Mutations in a 63-residue minibinder against a PadR family transcriptional regulator

The target is a bacterial PadR family transcriptional regulator, possibly just one domain of it.

Target sequence: MIDEVLKPATREILLAFWKVHILHHAAEGPIHGQWVTEELRRHGYEISPGTLYPLLNRLERQGWLRRLKGERGGPKARKSYRLTARGLKVLDHVRLQVRELYEEVACESKRR
Starting binder sequence: SEEEDDEDENDDEEDEEELRRLLRIALEHMFEGIDYYRENGSDPDELERLERMLRYFERIVFS

In silico complex, binder last:
């Protein structure tokens, strides 16, 4: 079972994947929680609102996202975010490092 | 001593390194997990889902 193999670090691993995916899409334009949930689900990632909204708040507090001030809020008001310049630099640095590792691991996996 | 460094800039560097470290671990575990499921033939639907997740991530990394 994949859960048995990844169980010790499953939450941290998933959160890292979510962060990169969120930053990536925020680089293309404003994003909001419902859109992020649907986009991730289309690609096999399932994230609950109880996980997603705290994660978005965390990325905003870190200065990697900035909340767009559209309305005072309302009960289910859409909270949109954009990527900051700092978040873009983080995304670029992380992608370069992970790309090198990915190519190394993929090359080993391709061997017979 | 009252000479303070800009700890804020150091905090940013630490956050970025932590994210990179977790992503590196995630990729290594994900590849190992996929190889394990392929060799042991546990749950083909879960394996396919995991492969879709990895392909999506790889598009982001290499885009």
């Amino acid at each position: 079972m994949i859960d048995e193999v990844l169980k010790p670090a499953t939450r941290e691993i998933l959160l890292a994947f979510w962060k990169v995916h969120i930053l990536h899409h925020a680089a293309e334009g404003p994003i909001h929680g419902q859109w992020v949930t649907e986009e991730l689900r289309r690609h096999g990632y399932e994230i609950s609102p109880g996980t997603l909204y705290p994660l978005l708040n965390r990325l905003e507090r870190q200065g990697w996202l900035r909340r767009l001030k559209g309305e005072r809020g309302g009960p289910k008001a859409r909270k949109s975010y954009r990527l900051t310049a700092r978040g873009l630099k983080v995304l670029d640095h992380v992608r370069l490092q992970v790309r090198e590792l990915y190519e190394e691991v993929a090359c080993e996996s391709k061997r017979r | 001593s009252e000479e303070e460094d800009d700890e804020d800039e150091n905090d940013d560097e630490e956050d970025e390194e932590e994210l990179r470290r977790l992503l590196r671990i995630a990729l290594e575990h994900m590849f190992e997990g996929i190889d394990y499921y392929r060799e042991n033939g546990s749950d083909p639907d879960e394996l396919e889902r995991l492969e879709r997740m990895l392909r999506y991530f790889e598009r982001i990394v290499f885009s």

Nothing here was measured in a lab: the structures are computed, and each effect was called from a structure prediction model's own score for the interface.

The first mutant is Met53Gln, in helix 2 of the binder. The interface with the target after Met53Gln is predicted to be more stable, so the mutation is kept and this becomes the incumbent. The starting design has no trustworthy predicted placement on the target, so there are no old contacts to compare. In the new model, the Gln53 side chain hydrogen-bonds to the backbone of the target's Gly44 and rests against its Tyr45. A likely reason is polarity: an amide can hydrogen-bond to exposed backbone, and a methionine side chain is poorly suited to that.

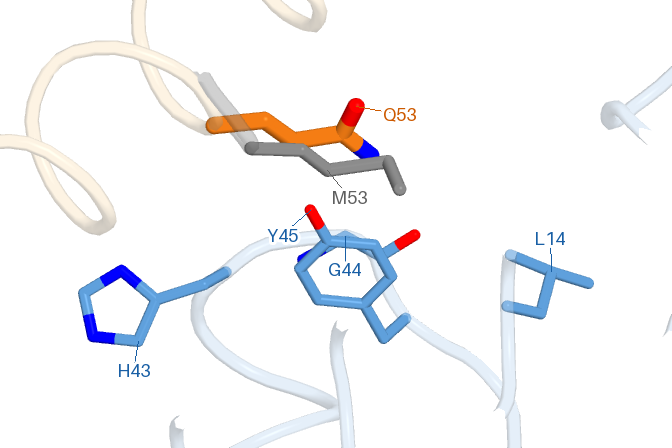
Close-up of Met53Gln, with the old side chain in gray, the new one in orange and the target's Leu14, His43, Gly44 and Tyr45 in blue. Only one of the repeated predictions is pictured each time, with dashes for its possible hydrogen bonds; some don't hold up in repeat predictions, and the text doesn't count them.

Next is Glu18His, in helix 1 of the binder. Predicted affinity for the target: maintained, so the incumbent stays as it was. Glu18 sits near the target's Glu12, two negative charges close together. His18 removes that clash but makes only marginal contact with Glu12. Elsewhere the binder's Leu19, Arg49 and Phe57 pick up contacts with the target's Val94, Gly44 and Tyr102, while Leu23 loses Val98. My inference is that the repulsion costs little here, so relieving it gains little.

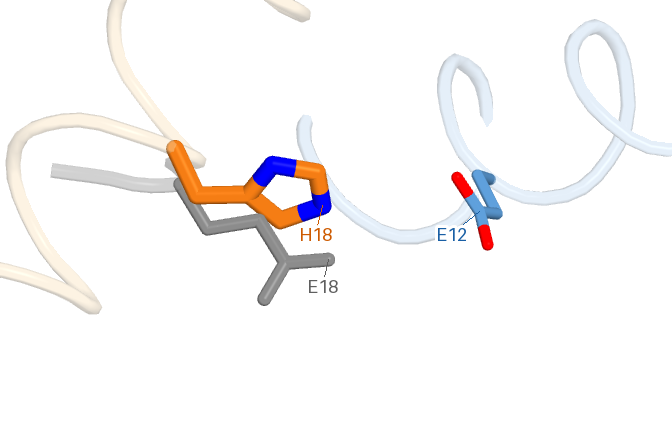
Close-up of Glu18His beside the target's Glu12.

Now Tyr56Phe, in helix 2, which removes only a hydroxyl. The Tyr56Phe variant should bind the target less tightly than the incumbent, according to the prediction, and is dropped. In the incumbent, Tyr56 lies against the target's His21 and His43 and hydrogen-bonds to His25. With Phe56 the model no longer settles on a reliable placement. The ring is still there, so the lost hydroxyl, and with it the bond to His25, is the probable cause.

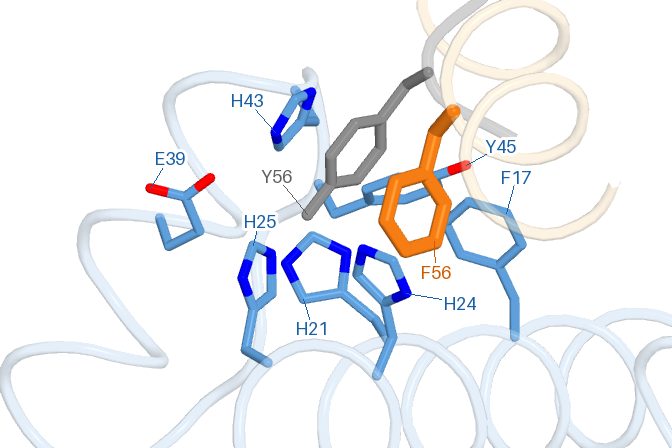
Close-up of Tyr56Phe, with the target's Phe17, His21, His24, His25, Glu39, His43 and Tyr45.

Leu54Phe is also in helix 2. The interface after this mutation is predicted to be less stable, and the incumbent stands. Leu54 has only a glancing contact with the target's Tyr102, so there is little to lose directly. The Phe54 model has no dependable pose, so its contacts can't tell us what went wrong. The bulkier ring may simply fit badly, but that is a guess.

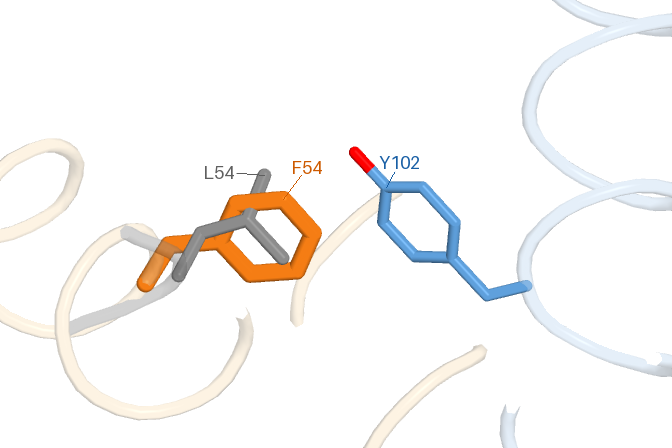
Close-up of Leu54Phe near the target's Tyr102.

Ala26Thr puts a larger, more polar side chain in helix 1. Predicted affinity for the target: worsened, so it is not carried forward. Ala26 sits against the target's Phe17. With Thr26 the pose becomes unreliable, and no replacement contact can be read. The extra bulk or the hydroxyl beside an aromatic ring plausibly hurts, though this mutant can't separate the two.

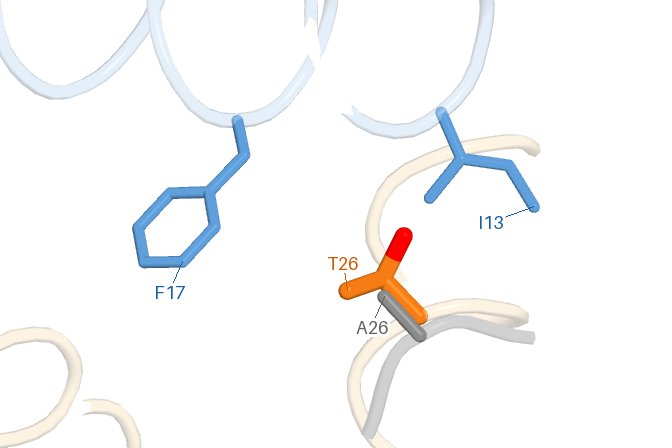
Close-up of Ala26Thr, with the target's Ile13 and Phe17.

Ile60Met swaps one hydrophobic side chain for another in helix 2. The variant should bind the target much more tightly than the incumbent, as predicted, and it becomes the new incumbent. Ile60 packs against the target's Val20, His21 and His24, and its backbone hydrogen-bonds to Arg95. Met60 keeps all three packing partners, but that backbone bond is no longer seen. Phe57 of the binder also gains packing on the target's Tyr102. Methionine's longer, more flexible side chain may suit this patch better, but the listed contacts don't account for so large a gain.

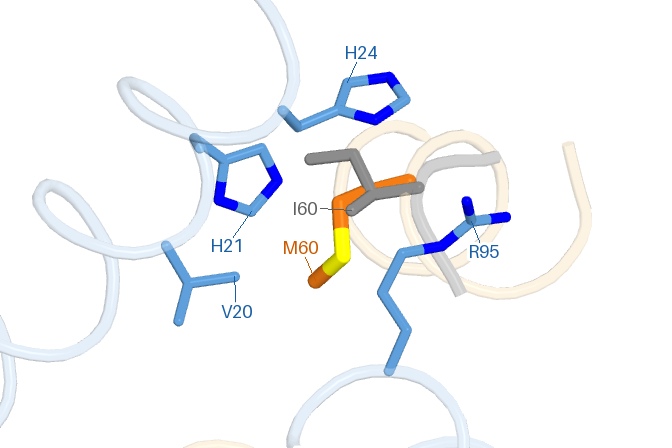
Close-up of Ile60Met, with the target's Val20, His21, His24 and Arg95.

Glu18Arg returns to position 18, this time reversing the charge. The interface is predicted to be less stable, and the mutation is rejected. On paper, an arginine near the target's Glu12 sounds attractive. In the models, though, neither Glu18 nor Arg18 holds a steady contact with the target. The one recorded change is elsewhere: the binder's Tyr37 loses its packing on the target's Leu6. The contacts don't really explain the drop.

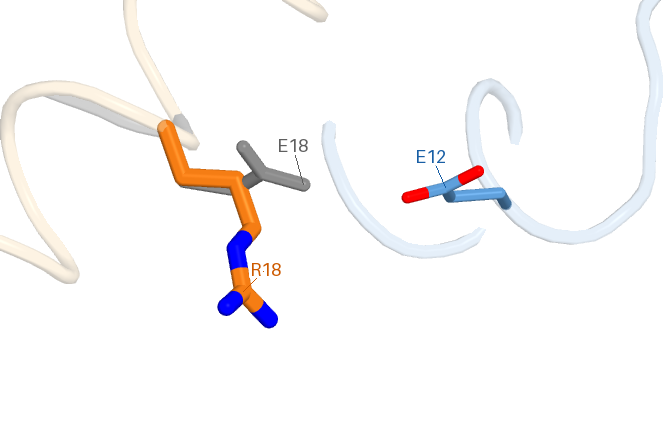
Close-up of Glu18Arg, with the target's Glu12.

Gln53Glu revisits the glutamine already carried in the incumbent. Predicted affinity for the target: much worse, so Gln53 stays. In the incumbent it hydrogen-bonds to the backbone of the target's Gly44 and packs on Gly44 and Tyr45. Glu53 is almost the same size, yet the model loses any confident placement. Since shape barely changes, the added negative charge in place of a neutral amide is the likely culprit.

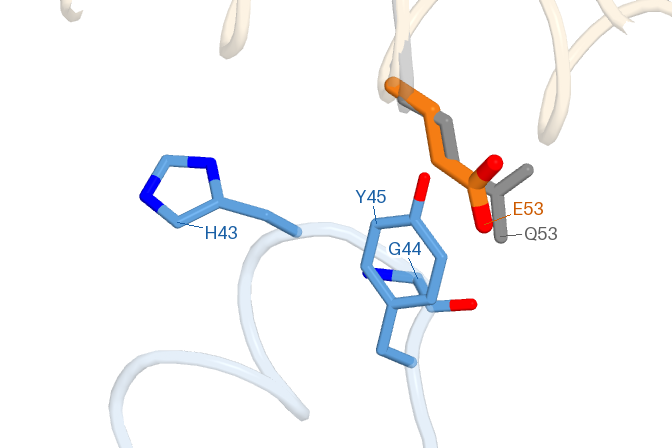
Close-up of Gln53Glu, with the variant laid onto the earlier design's pose and the target's His43, Gly44 and Tyr45 shown.

Leu19Met, in helix 1, is another hydrophobic-for-hydrophobic swap. The variant should bind the target about as well as the incumbent, by prediction, and is not adopted. Leu19 packs on the target's Ala16, Lys19, Val20 and Trp64. Met19 keeps the last three and trades Ala16 for Val94. The binder's Asp8 also loses packing on the target's Arg86. Similar size and greasiness probably explain why so little changes.

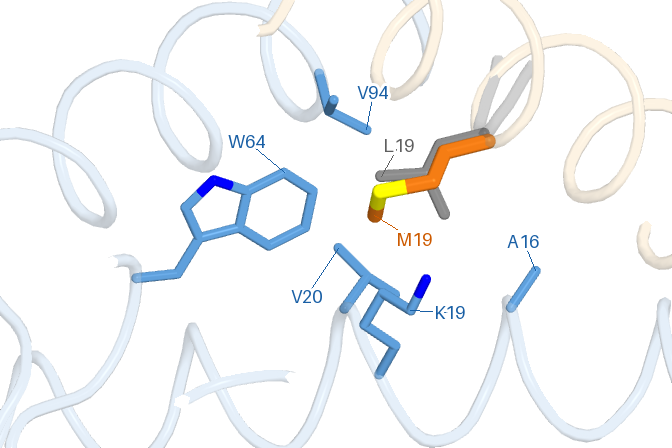
Close-up of Leu19Met, with the target's Ala16, Lys19, Val20, Trp64 and Val94.

Arg59Lys, in helix 2, keeps the positive charge. The interface is predicted to be as stable as before, and the incumbent is unchanged. Arg59 only grazes the target's Glu39 and His43; Lys59 only grazes His43. Meanwhile the binder's Leu19 gains Val94, and Ala26 and His29 both gain Ile13. A residue contributing this little at the interface can plausibly be swapped for one of like charge at no cost.

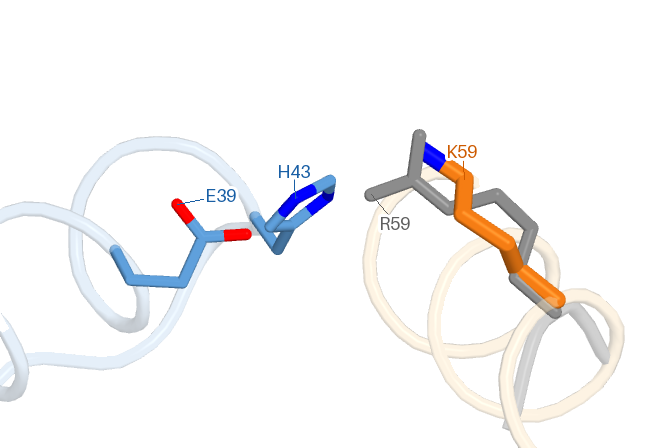
Close-up of Arg59Lys, with the target's Glu39 and His43.

The next mutant carries three helix 1 mutations at once: Asp12Glu, Asp15Glu and Leu22Ala. Predicted affinity for the target: much worse, and all three are dropped. Asp12 hydrogen-bonds to the target's Trp64, forms a salt bridge with Arg86 and packs on Trp64, Arg86 and Val90; Glu12 keeps only packing on Arg86. Asp15 packs on Trp64 and hydrogen-bonds to Gln62; Glu15 keeps that bond but now packs on Gln62 instead. Leu22 packs on the target's Glu12 and Ala16, whereas Ala22 makes only faint contact with Ile13 and Ala16. Asp8 and Glu16 of the binder also lose contacts, with Arg86 and His93. Longer acids and a truncated leucine could each hurt, but the blame can't be divided.

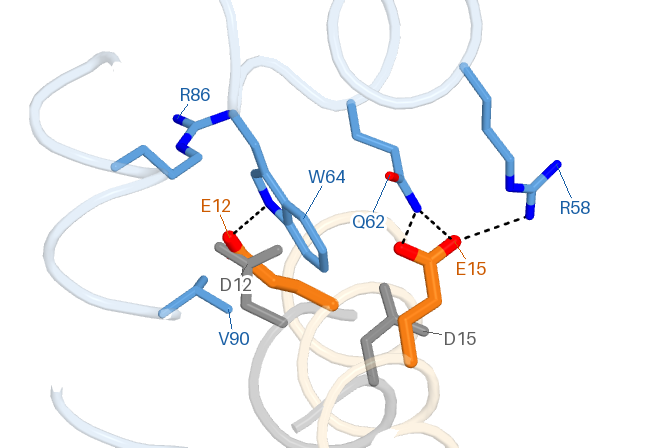
Close-up of Asp12Glu and Asp15Glu, with the target's Arg58, Gln62, Trp64, Arg86 and Val90.

Another triple follows, also in helix 1: Ala26Gly, Met30Leu and Tyr36Phe. The variant should bind the target more tightly than the incumbent, the model predicts, so all three mutations are carried forward. The contacts don't show why. Ala26 lightly touches the target's Ile13, and Gly26 lightly touches Ile13 and Phe17. Met30 has weak contacts with Phe17 and Tyr45, and Leu30 has none that persist. Tyr36 packs on Leu6, and Phe36 does not. The binder's Asp8, Arg20 and Tyr37 lose contacts with the target's Arg86, Leu101 and Leu6 as well. The gain belongs to the set, not to any one member.

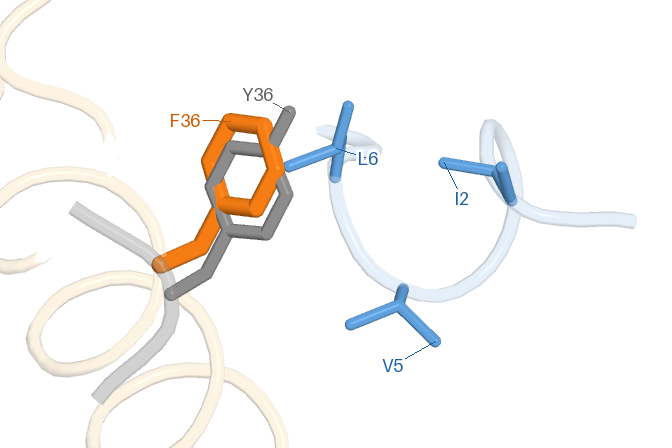
Close-up of Tyr36Phe, with the target's Ile2, Val5 and Leu6.

Tyr56Phe is tried again, now on the updated incumbent. The interface is once more predicted to be less stable, and Tyr56 stays. This time there is a readable pose. Tyr56 packs on the target's His21, Leu40, His43 and Tyr45 and hydrogen-bonds to His25. Phe56 packs on Val20, His21, His24 and His43, without the hydrogen bond. Gln53 also loses its bond to the backbone of Gly44. Since Phe56 still packs well, the missing hydroxyl again looks like the best explanation.

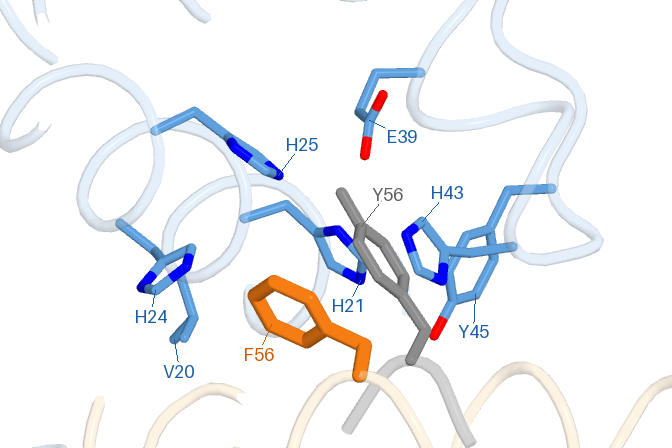
Close-up of Tyr56Phe in the updated design, with the target's Val20, His21, His24, His25, Glu39, His43 and Tyr45.

Glu32Tyr swaps an acid for a large aromatic in helix 1. Predicted affinity for the target: maintained, so it is not adopted. Neither Glu32 nor Tyr32 has a lasting contact with the target. Around it, the binder's Leu30 gains packing on Phe17, and Leu27 loses packing on Leu101. With the side chain away from the interface, a neutral result is unsurprising.

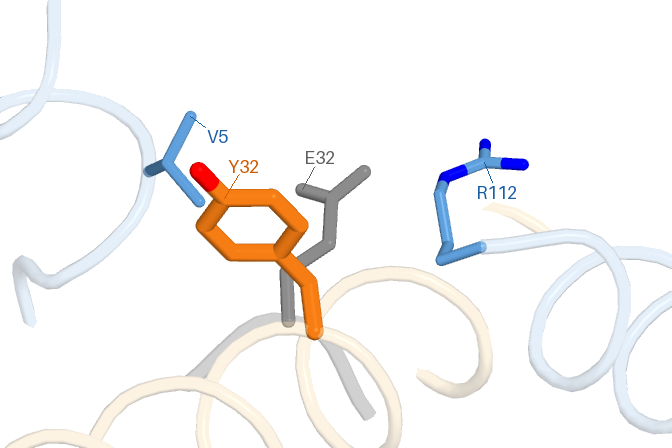
Close-up of Glu32Tyr, with the target's Val5 and Arg112.

The next mutant combines Leu19Met in helix 1 with Tyr56Phe and Val61Ala in helix 2. The variant should bind the target about as well as the incumbent, again by prediction, and the incumbent remains. Met19 keeps Trp64 but loses the target's Ala16 and Lys19. Phe56 again swaps the His25 hydrogen bond for packing around Val20 and His24. Val61 packs on Val98 and Arg99, with a backbone hydrogen bond to Arg99; Ala61 packs on Arg99 and Tyr102. Tyr56Phe alone is predicted to hurt, so its partners may offset it here, but which one does so is unresolved.

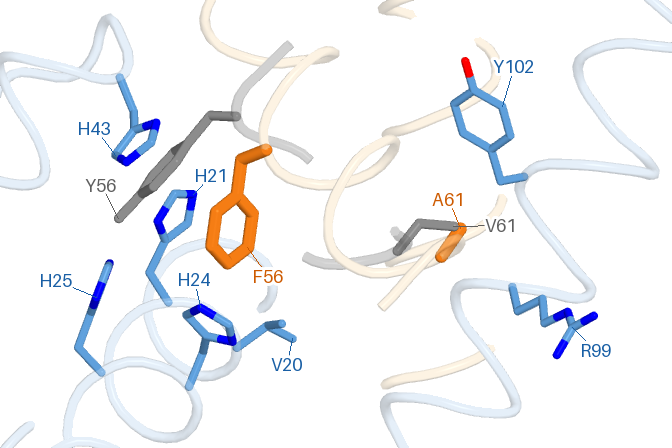
Close-up of Tyr56Phe and Val61Ala, with the target's Val20, His21, His24, His25, His43, Arg99 and Tyr102.

Glu16Tyr is in helix 1. The interface is predicted to be as stable as before, and Glu16 is retained. Glu16 packs on the target's Val90 and His93 and hydrogen-bonds to His93. Tyr16 keeps the packing but not the bond. The binder's Arg20 gains a salt bridge with Glu104, while Asp12 and Leu19 lose packing on Trp64. Aromatic surface may make up for the lost polar contact.

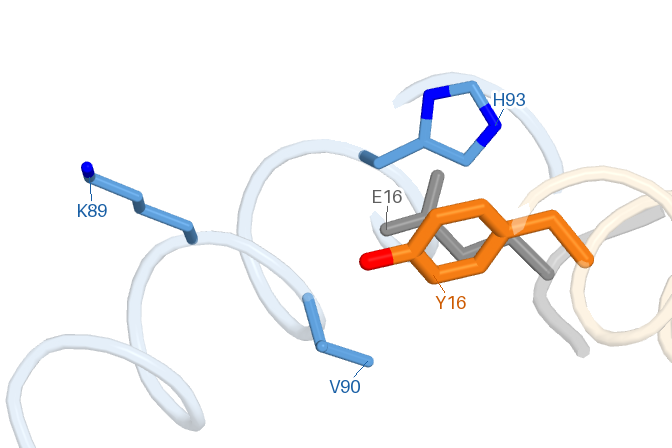
Close-up of Glu16Tyr, with the target's Lys89, Val90 and His93.

Val61Glu places an acid in helix 2. Predicted affinity for the target: much worse, so Val61 stays. Glu61 does form a salt bridge with the target's Arg99 and packs on Arg95 and Arg99. It gives up the packing on Val98 and the backbone hydrogen bond to Arg99. The probable lesson is that a charged group sits poorly where valine met a hydrophobic neighbor, and the salt bridge doesn't repay the cost.

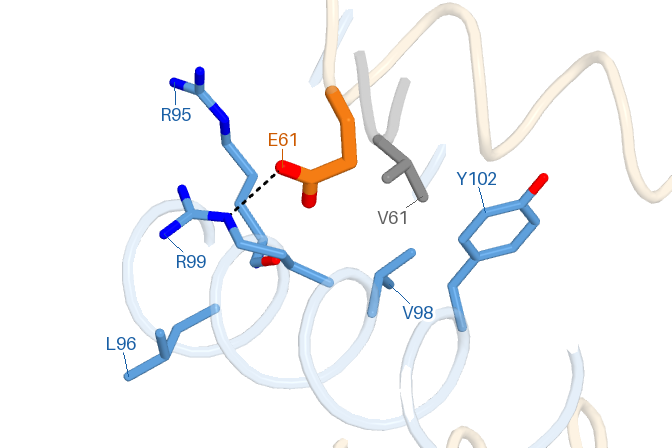
Close-up of Val61Glu, with the target's Arg95, Leu96, Val98, Arg99 and Tyr102.

Phe57Trp enlarges an aromatic side chain in helix 2. The variant should bind the target less tightly than the incumbent, on the model's prediction, and is rejected. Phe57 packs on the target's Phe17, Val98 and Tyr102. Trp57 keeps Phe17 and Val98, adds Val20, His21 and a hydrogen bond to Tyr45, but loses Tyr102. The binder's Asp12 also loses its contacts with Trp64. The larger ring probably disturbs an arrangement that already suits phenylalanine.

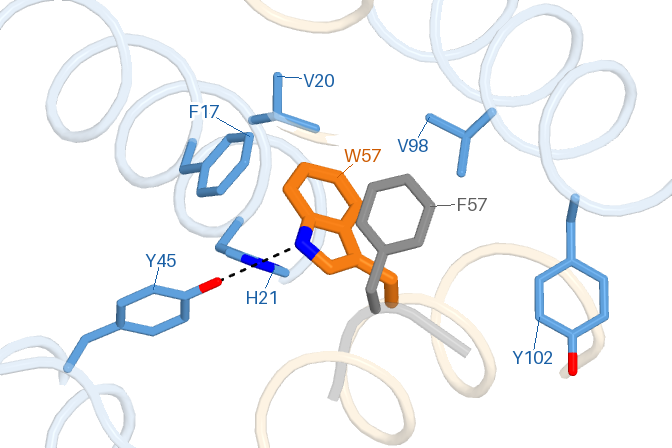
Close-up of Phe57Trp, with the target's Phe17, Val20, His21, Tyr45, Val98 and Tyr102.

The best design overall is therefore the one carrying Met53Gln, Ile60Met, Ala26Gly, Met30Leu and Tyr36Phe. It is predicted to be far better than the start, with a confidently modelled interface.

Final binder sequence: SEEEDDEDENDDEEDEEELRRLLRIGLEHLFEGIDFYRENGSDPDELERLERQLRYFERMVFS

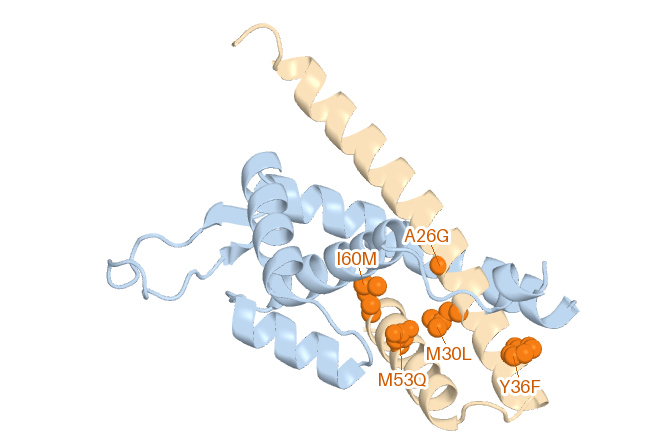
The whole final complex, with the target in pale blue, the binder in pale orange and the side chains that differ from the start as orange spheres.

What does this target want from a binder? In helix 1, the predictions favor short acids at 12 and 15, facing the target's Trp64, Arg86 and Gln62, and a full-sized hydrophobic at 22, though those three were only tested together. Position 19 accepts leucine or methionine, and 16 accepts glutamate or tyrosine. Keep 26 small: threonine is predicted to hurt, while glycine appears in a winning set. Leu23, Leu27 and Phe31 extend the greasy face, and Arg24 pairs with the target's Glu104 and Glu108, but none of these four was varied.

In helix 2, the predictions favor a neutral amide at 53 for the Gly44 backbone, tyrosine at 56 for His25, phenylalanine at 57, methionine at 60 against Val20, His21 and His24, and a small hydrophobic at 61 (alanine was tried only in company). Avoid acids at 53 and 61, arginine at 18, and extra aromatic bulk at 54 and 57. Positions 32 and 59 look tolerant of the single changes tried, so they are poor places to look for large gains.